Interviewer: What surface of the target does the binder cover?

Designer: A helical stretch and the adjoining loops of a bacterial antibiotic biosynthesis monooxygenase. The binder is a nanobody that reaches it mainly through CDR3, with help from CDR1. Every structure and binding effect here is a computed prediction, not a measurement.

Interviewer: The target sequence is: MIKEIAQVEILPGQSADFLAAVNLAVAQVLATATGFVAFEVYKSVERENVFMFEIQWETLADHTIGFRESELFPKWRAIIGPYFASPPQVEHWGRAQPAAGAE

The starting nanobody, our first baseline, is: QVQLVETGGGLVQAGGSLRLSCAASGRHSSFITRAWFRQAPGTEREFVALILRSGKTYYADSVKGRFVISRDNDKNMAYLQMNSLKSEDTAIYYCGADHADYGLRGQFEGWYEYWGQGTQVTVSS

Numbering runs sequentially along each chain, with no antibody scheme. What does the nanobody replacement H28→N do?

Designer: H28, in CDR1, lies against the target's S70 and E71 and hydrogen-bonds to the E71 backbone. Predicted affinity rises, so this variant becomes the baseline. N28 bonds to the backbones of E69 and S70 and touches E71 and P74. Its short amide probably suits those exposed backbone groups.

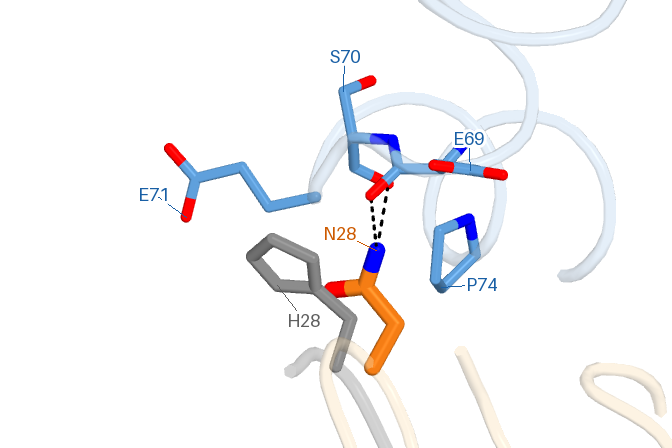
H28→N beside E69, S70, E71 and P74, with the old side chain gray, the new one orange and target residues blue. The close-ups each come from a single predicted structure, whose polar contacts are dashed; the text follows the consensus of the predictions, so the two can differ.

Interviewer: What about D98→N in CDR3, where the aspartate forms a salt bridge with the target's R77?

Designer: Predicted affinity falls, and we keep D98. The neutral amide makes no lasting contact, and two other links go: the nanobody's Y102 to R77, and its E113 to the target's R68. The negative charge likely helps position R77.

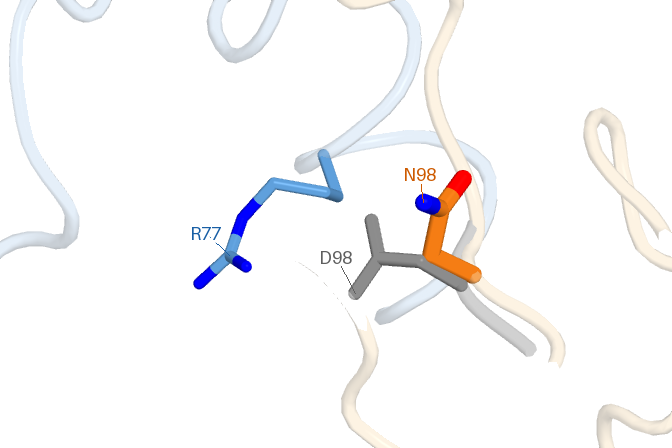
D98→N near the target's R77.

Interviewer: And Y102→L with W111→Y?

Designer: In CDR3, Y102 hydrogen-bonds to the target's R77 and rests on G81, while W111 covers the target loop from F84 to P87. Predicted affinity falls sharply, and neither replacement stays. The variant has no reliably modelled placement, so contacts cannot tell us which is responsible.

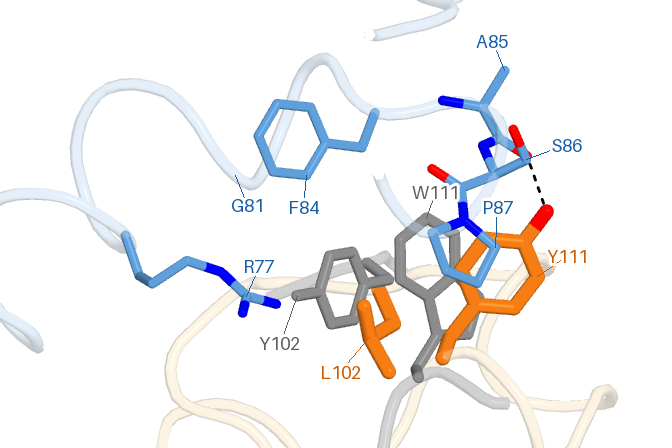
W111→Y and Y102→L with the target's R77, G81 and F84 to P87.

Interviewer: How about N28→I with E113→Q?

Designer: N28 has its two backbone hydrogen bonds, and E113, in CDR3, forms a salt bridge with the target's R68. The pair makes predicted affinity fall, leaving the baseline unchanged. I28 touches the target's E69, E71 and P74 without hydrogen bonding; Q113 hydrogen-bonds to R68 and meets F73. Either lost polar interaction could matter.

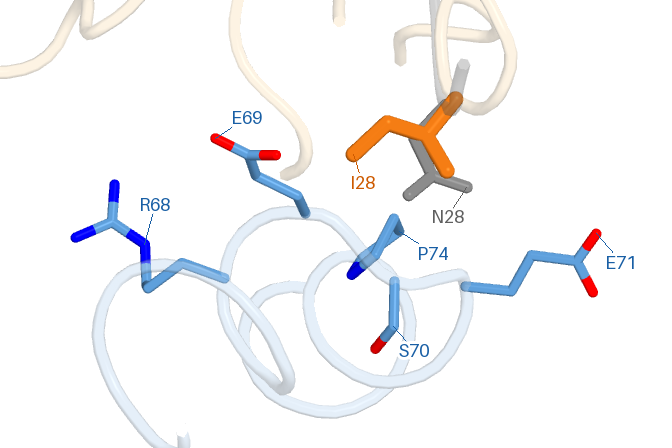
N28→I with the target's R68, E69, S70, E71 and P74.

Interviewer: Suppose we take Y102→F and W111→F, at the residues facing R77, G81 and the F84 to P87 loop?

Designer: Predicted affinity rises, and both enter the baseline. F102 stays on G81 without the bond to R77. F111 covers the same loop and adds a hydrogen bond from its backbone to R77. Nonpolar rings may fit these surfaces well, though the credit can't be divided.

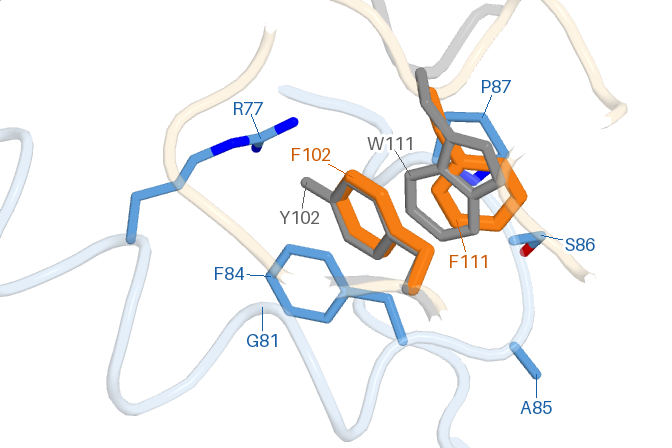
W111→F and Y102→F with the target's R77, G81 and F84 to P87.

Interviewer: CDR3's H99 sits against the target's F73, P74 and R77. What does H99→Y do?

Designer: It brings a rise in predicted affinity and is carried forward. Y99 has the same three partners, so the contacts alone don't explain it. Perhaps the larger ring covers that helical face more fully.

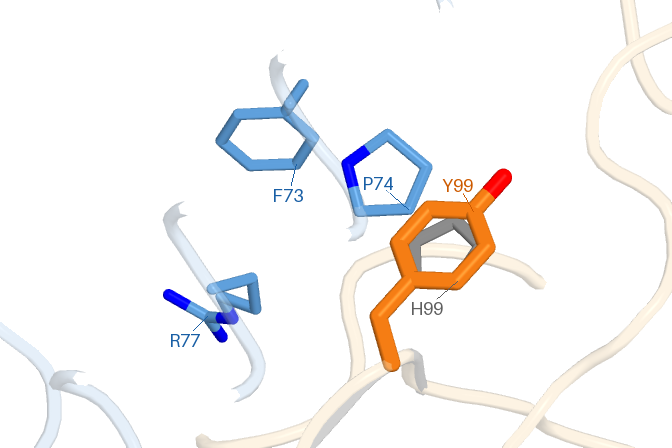
H99→Y against the target's F73, P74 and R77.

Interviewer: And Q107→A with F108→Y?

Designer: In this baseline, neither CDR3 residue touches the target consistently. Predicted affinity rises, and we keep both. Y108 settles on the target's P87, A107 remains out of contact, and the nanobody's E113 lets go of R77. Aromatic rings often stack well on proline, which may help, but the alanine could also contribute.

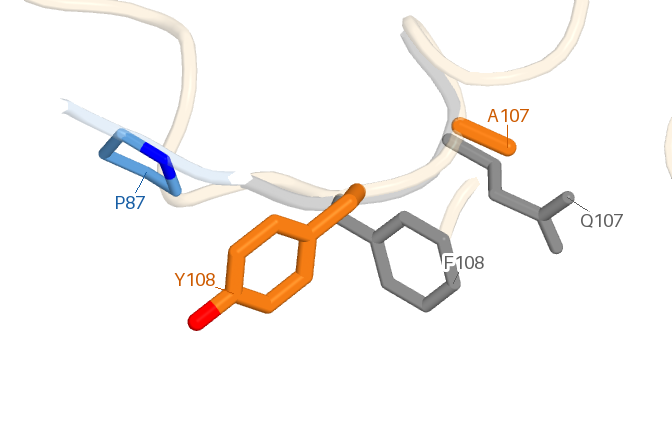
F108→Y and Q107→A near the target's P87.

Interviewer: What happens with D98→E and F111→S?

Designer: D98 pairs with R77; F111 bonds to R77 through its backbone and lies over F84, S86 and P87. There is a large fall in predicted affinity, so the baseline stands. E98 preserves the salt bridge, but S111 loses its hold, and the nanobody's Y108 leaves P87. I suspect the missing ring, though this variant doesn't isolate it.

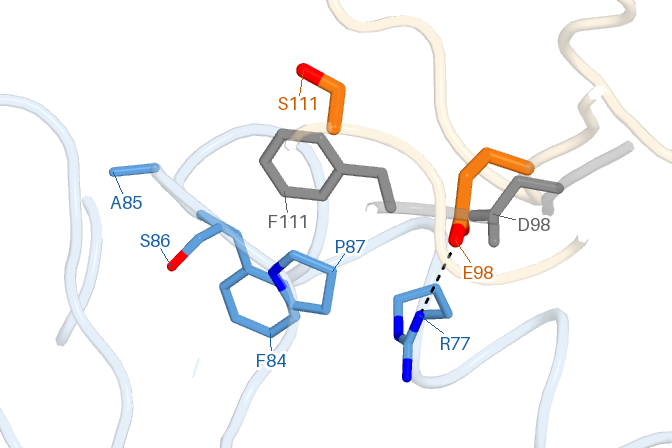
F111→S and D98→E with the target's R77 and F84 to P87.

Interviewer: What about I32→L in CDR1 with G110→A in CDR3?

Designer: I32 only grazes the target's A78, and G110 just brushes P87. Predicted affinity falls steeply, and both are dropped. L32 has no persistent contact, while A110 now rests on P87. That hardly explains the loss; either replacement might disturb a nanobody loop's shape.

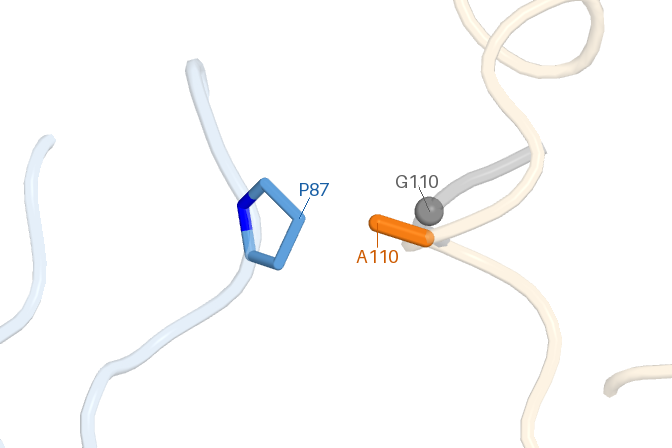
G110→A beside the target's P87.

Interviewer: N28 bonds to the target's E69 and S70 backbones and touches P74. How does N28→F fare?

Designer: Predicted affinity falls, so asparagine stays. F28 lies along E69, S70 and E71 but cannot supply those hydrogen bonds. As with isoleucine, nonpolar contact seems a poor substitute here.

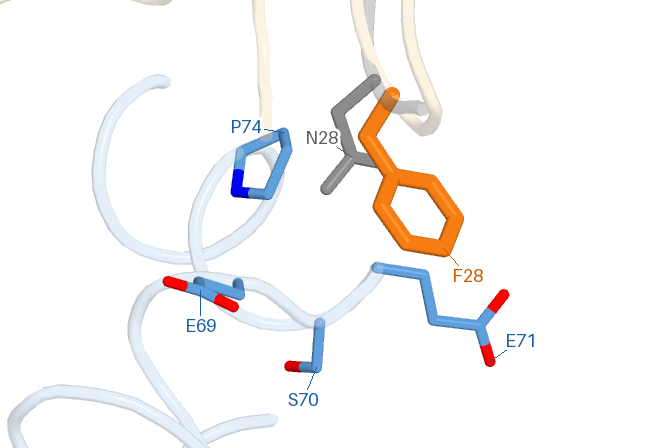
N28→F with the target's E69, S70, E71 and P74.

Interviewer: And I32→L combined with Y114→F?

Designer: I32 skims A78, and Y114, at the end of CDR3, lightly touches the target's R68 and F73. Predicted affinity falls a long way, and neither is kept. Both new residues lack stable contacts. I32→L is common to two large losses, which makes it a suspect, but it never appears alone.

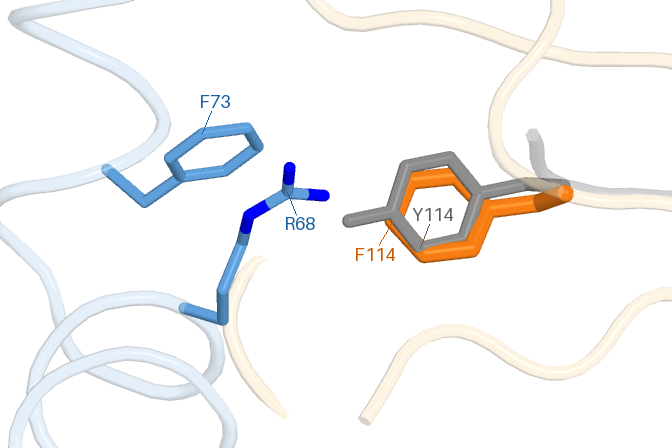
Y114→F near the target's R68 and F73.

Interviewer: What of D98→P with F111→K, replacing the salt bridge partner of R77 and the ring over F84, S86 and P87?

Designer: The fall in predicted affinity is severe, and the baseline holds. No trustworthy arrangement of the complex emerges. Proline removes a charge and constrains the backbone, while lysine brings a charge to a largely nonpolar patch; either could be disruptive.

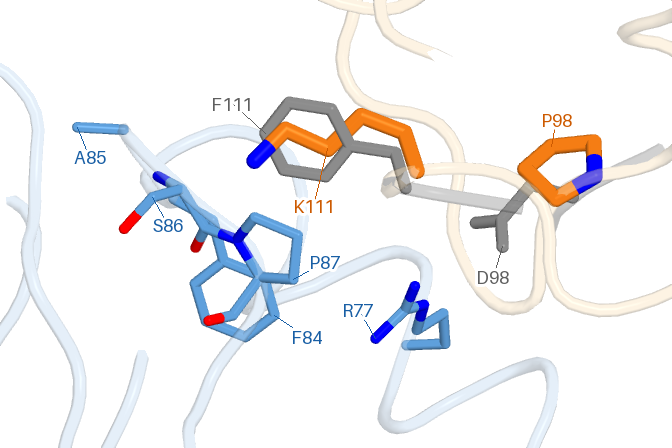
F111→K and D98→P, laid onto the baseline pose, with the target's R77 and F84 to P87.

Interviewer: And R105→P?

Designer: R105, in CDR3, leans on the target's L11 and hydrogen-bonds to the backbones of P82 and F84. Predicted affinity falls heavily, so arginine remains. Where this variant sits is uncertain. Proline cannot offer arginine's reach or hydrogen-bond donors, and it may also bend CDR3.

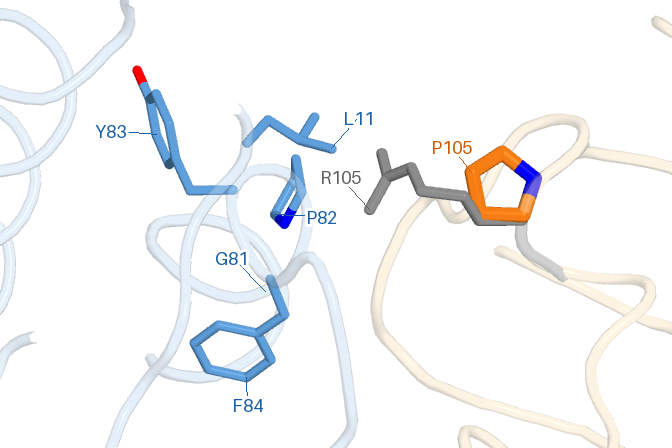
R105→P, laid onto the baseline pose, with the target's L11 and G81 to F84.

Interviewer: What does F111→Q do by itself, where the ring covers F84, S86 and P87?

Designer: Predicted affinity falls markedly, and we retain F111. Q111 finds a hydrogen bond to the target's A85 backbone, but the nanobody's A100, F102 and Y108 lose contact with R77, G81 and P87, respectively. The ring apparently helps seat much of CDR3.

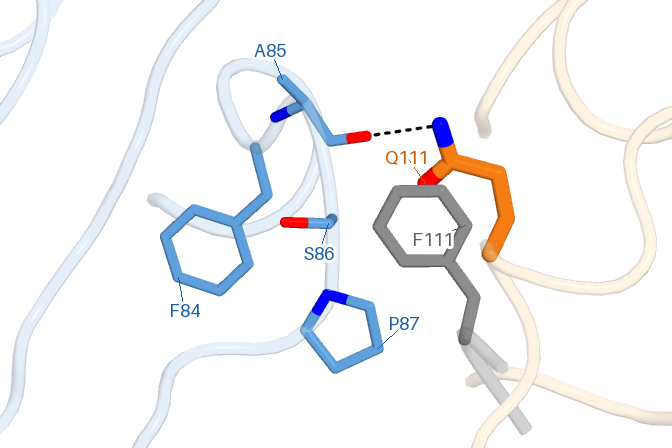
F111→Q with the target's F84, A85, S86 and P87.

Interviewer: And E113→Q alone, at the salt bridge with R68?

Designer: Predicted affinity holds about level, and the baseline keeps glutamate. Q113 hydrogen-bonds to R68, which seems sufficient. That points toward N28→I as the cause of the earlier paired loss, although the baseline has since changed.

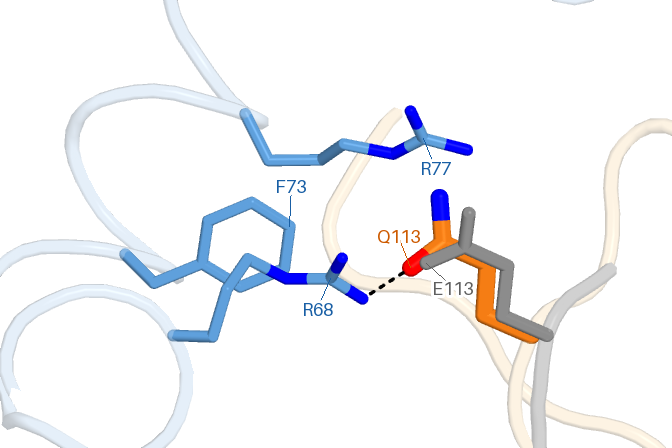
E113→Q with the target's R68, F73 and R77.

Interviewer: Would F111→I serve on the F84, S86 and P87 patch?

Designer: Predicted affinity falls sharply, and phenylalanine stays. I111 touches only S86, and the nanobody's Y108 comes off P87. A short, branched side chain probably cannot span the patch.

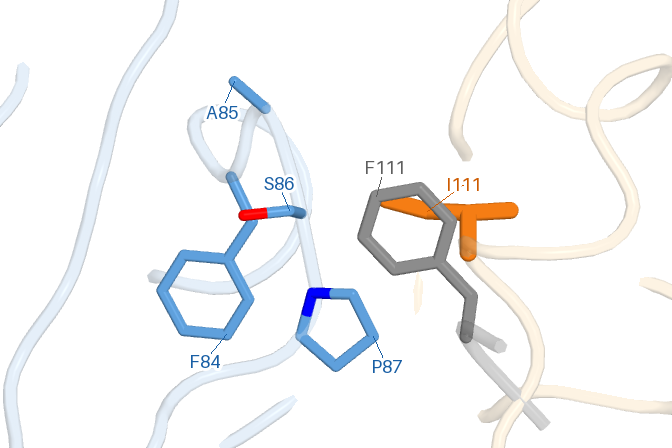
F111→I with the target's F84, A85, S86 and P87.

Interviewer: And F111→M on that same patch?

Designer: It gives a large fall in predicted affinity and isn't adopted. M111 reaches S86 and P87, but lacks the F84 contact and the backbone bond to R77. A flexible hydrophobic chain seems unable to stand in for the flat ring.

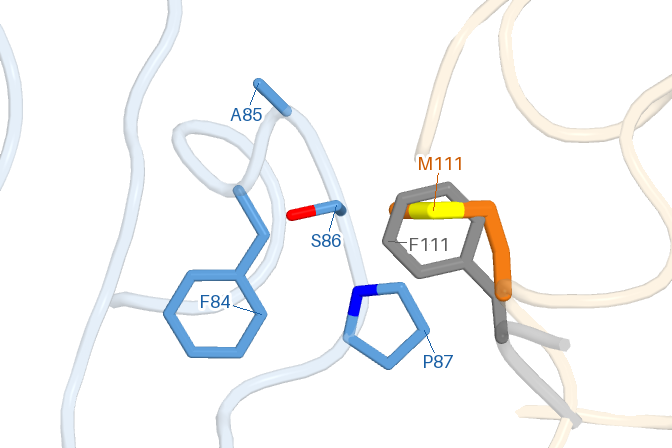
F111→M with the target's F84, A85, S86 and P87.

Interviewer: Which design comes out best overall?

Designer: The one carrying H28→N, H99→Y, Y102→F, Q107→A, F108→Y and W111→F. Its predicted affinity is far above the start's, and its interface is modelled with confidence.

Its sequence is: QVQLVETGGGLVQAGGSLRLSCAASGRNSSFITRAWFRQAPGTEREFVALILRSGKTYYADSVKGRFVISRDNDKNMAYLQMNSLKSEDTAIYYCGADYADFGLRGAYEGFYEYWGQGTQVTVSS

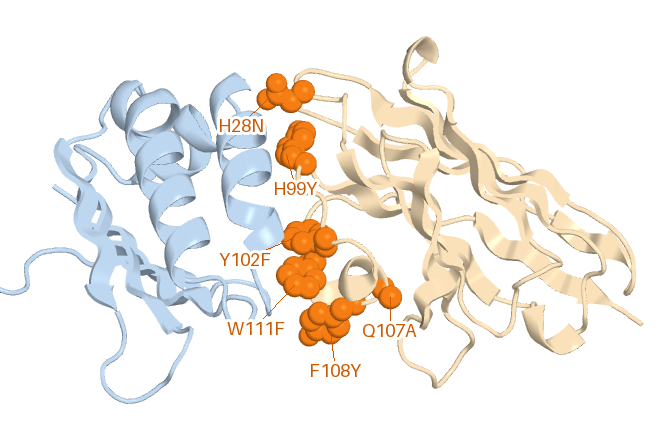
The final complex, with the target pale blue, the nanobody pale orange and the changed side chains as orange spheres.

Interviewer: So what does this target want from a binder?

Designer: The predictions favor a negative charge at nanobody position 98 for the target's R77, asparagine at 28 for the E69 and S70 backbones, and arginine at 105 for the P82 and F84 backbones. Opposite R68, position 113 accepts glutamate or glutamine.

They also favor aromatic rings: tyrosine at 99 over F73, P74 and R77, and phenylalanine at 111 across F84, S86 and P87. Phenylalanine at 102 on G81 and tyrosine at 108 on P87 fit too, though each is supported only as part of a pair.

They argue against nonaromatic side chains at 111, nonpolar ones at 28, neutralizing 98 and proline at 105. Even conservative replacements at 32, 110 and 114 call for caution, since their paired variants show large predicted losses.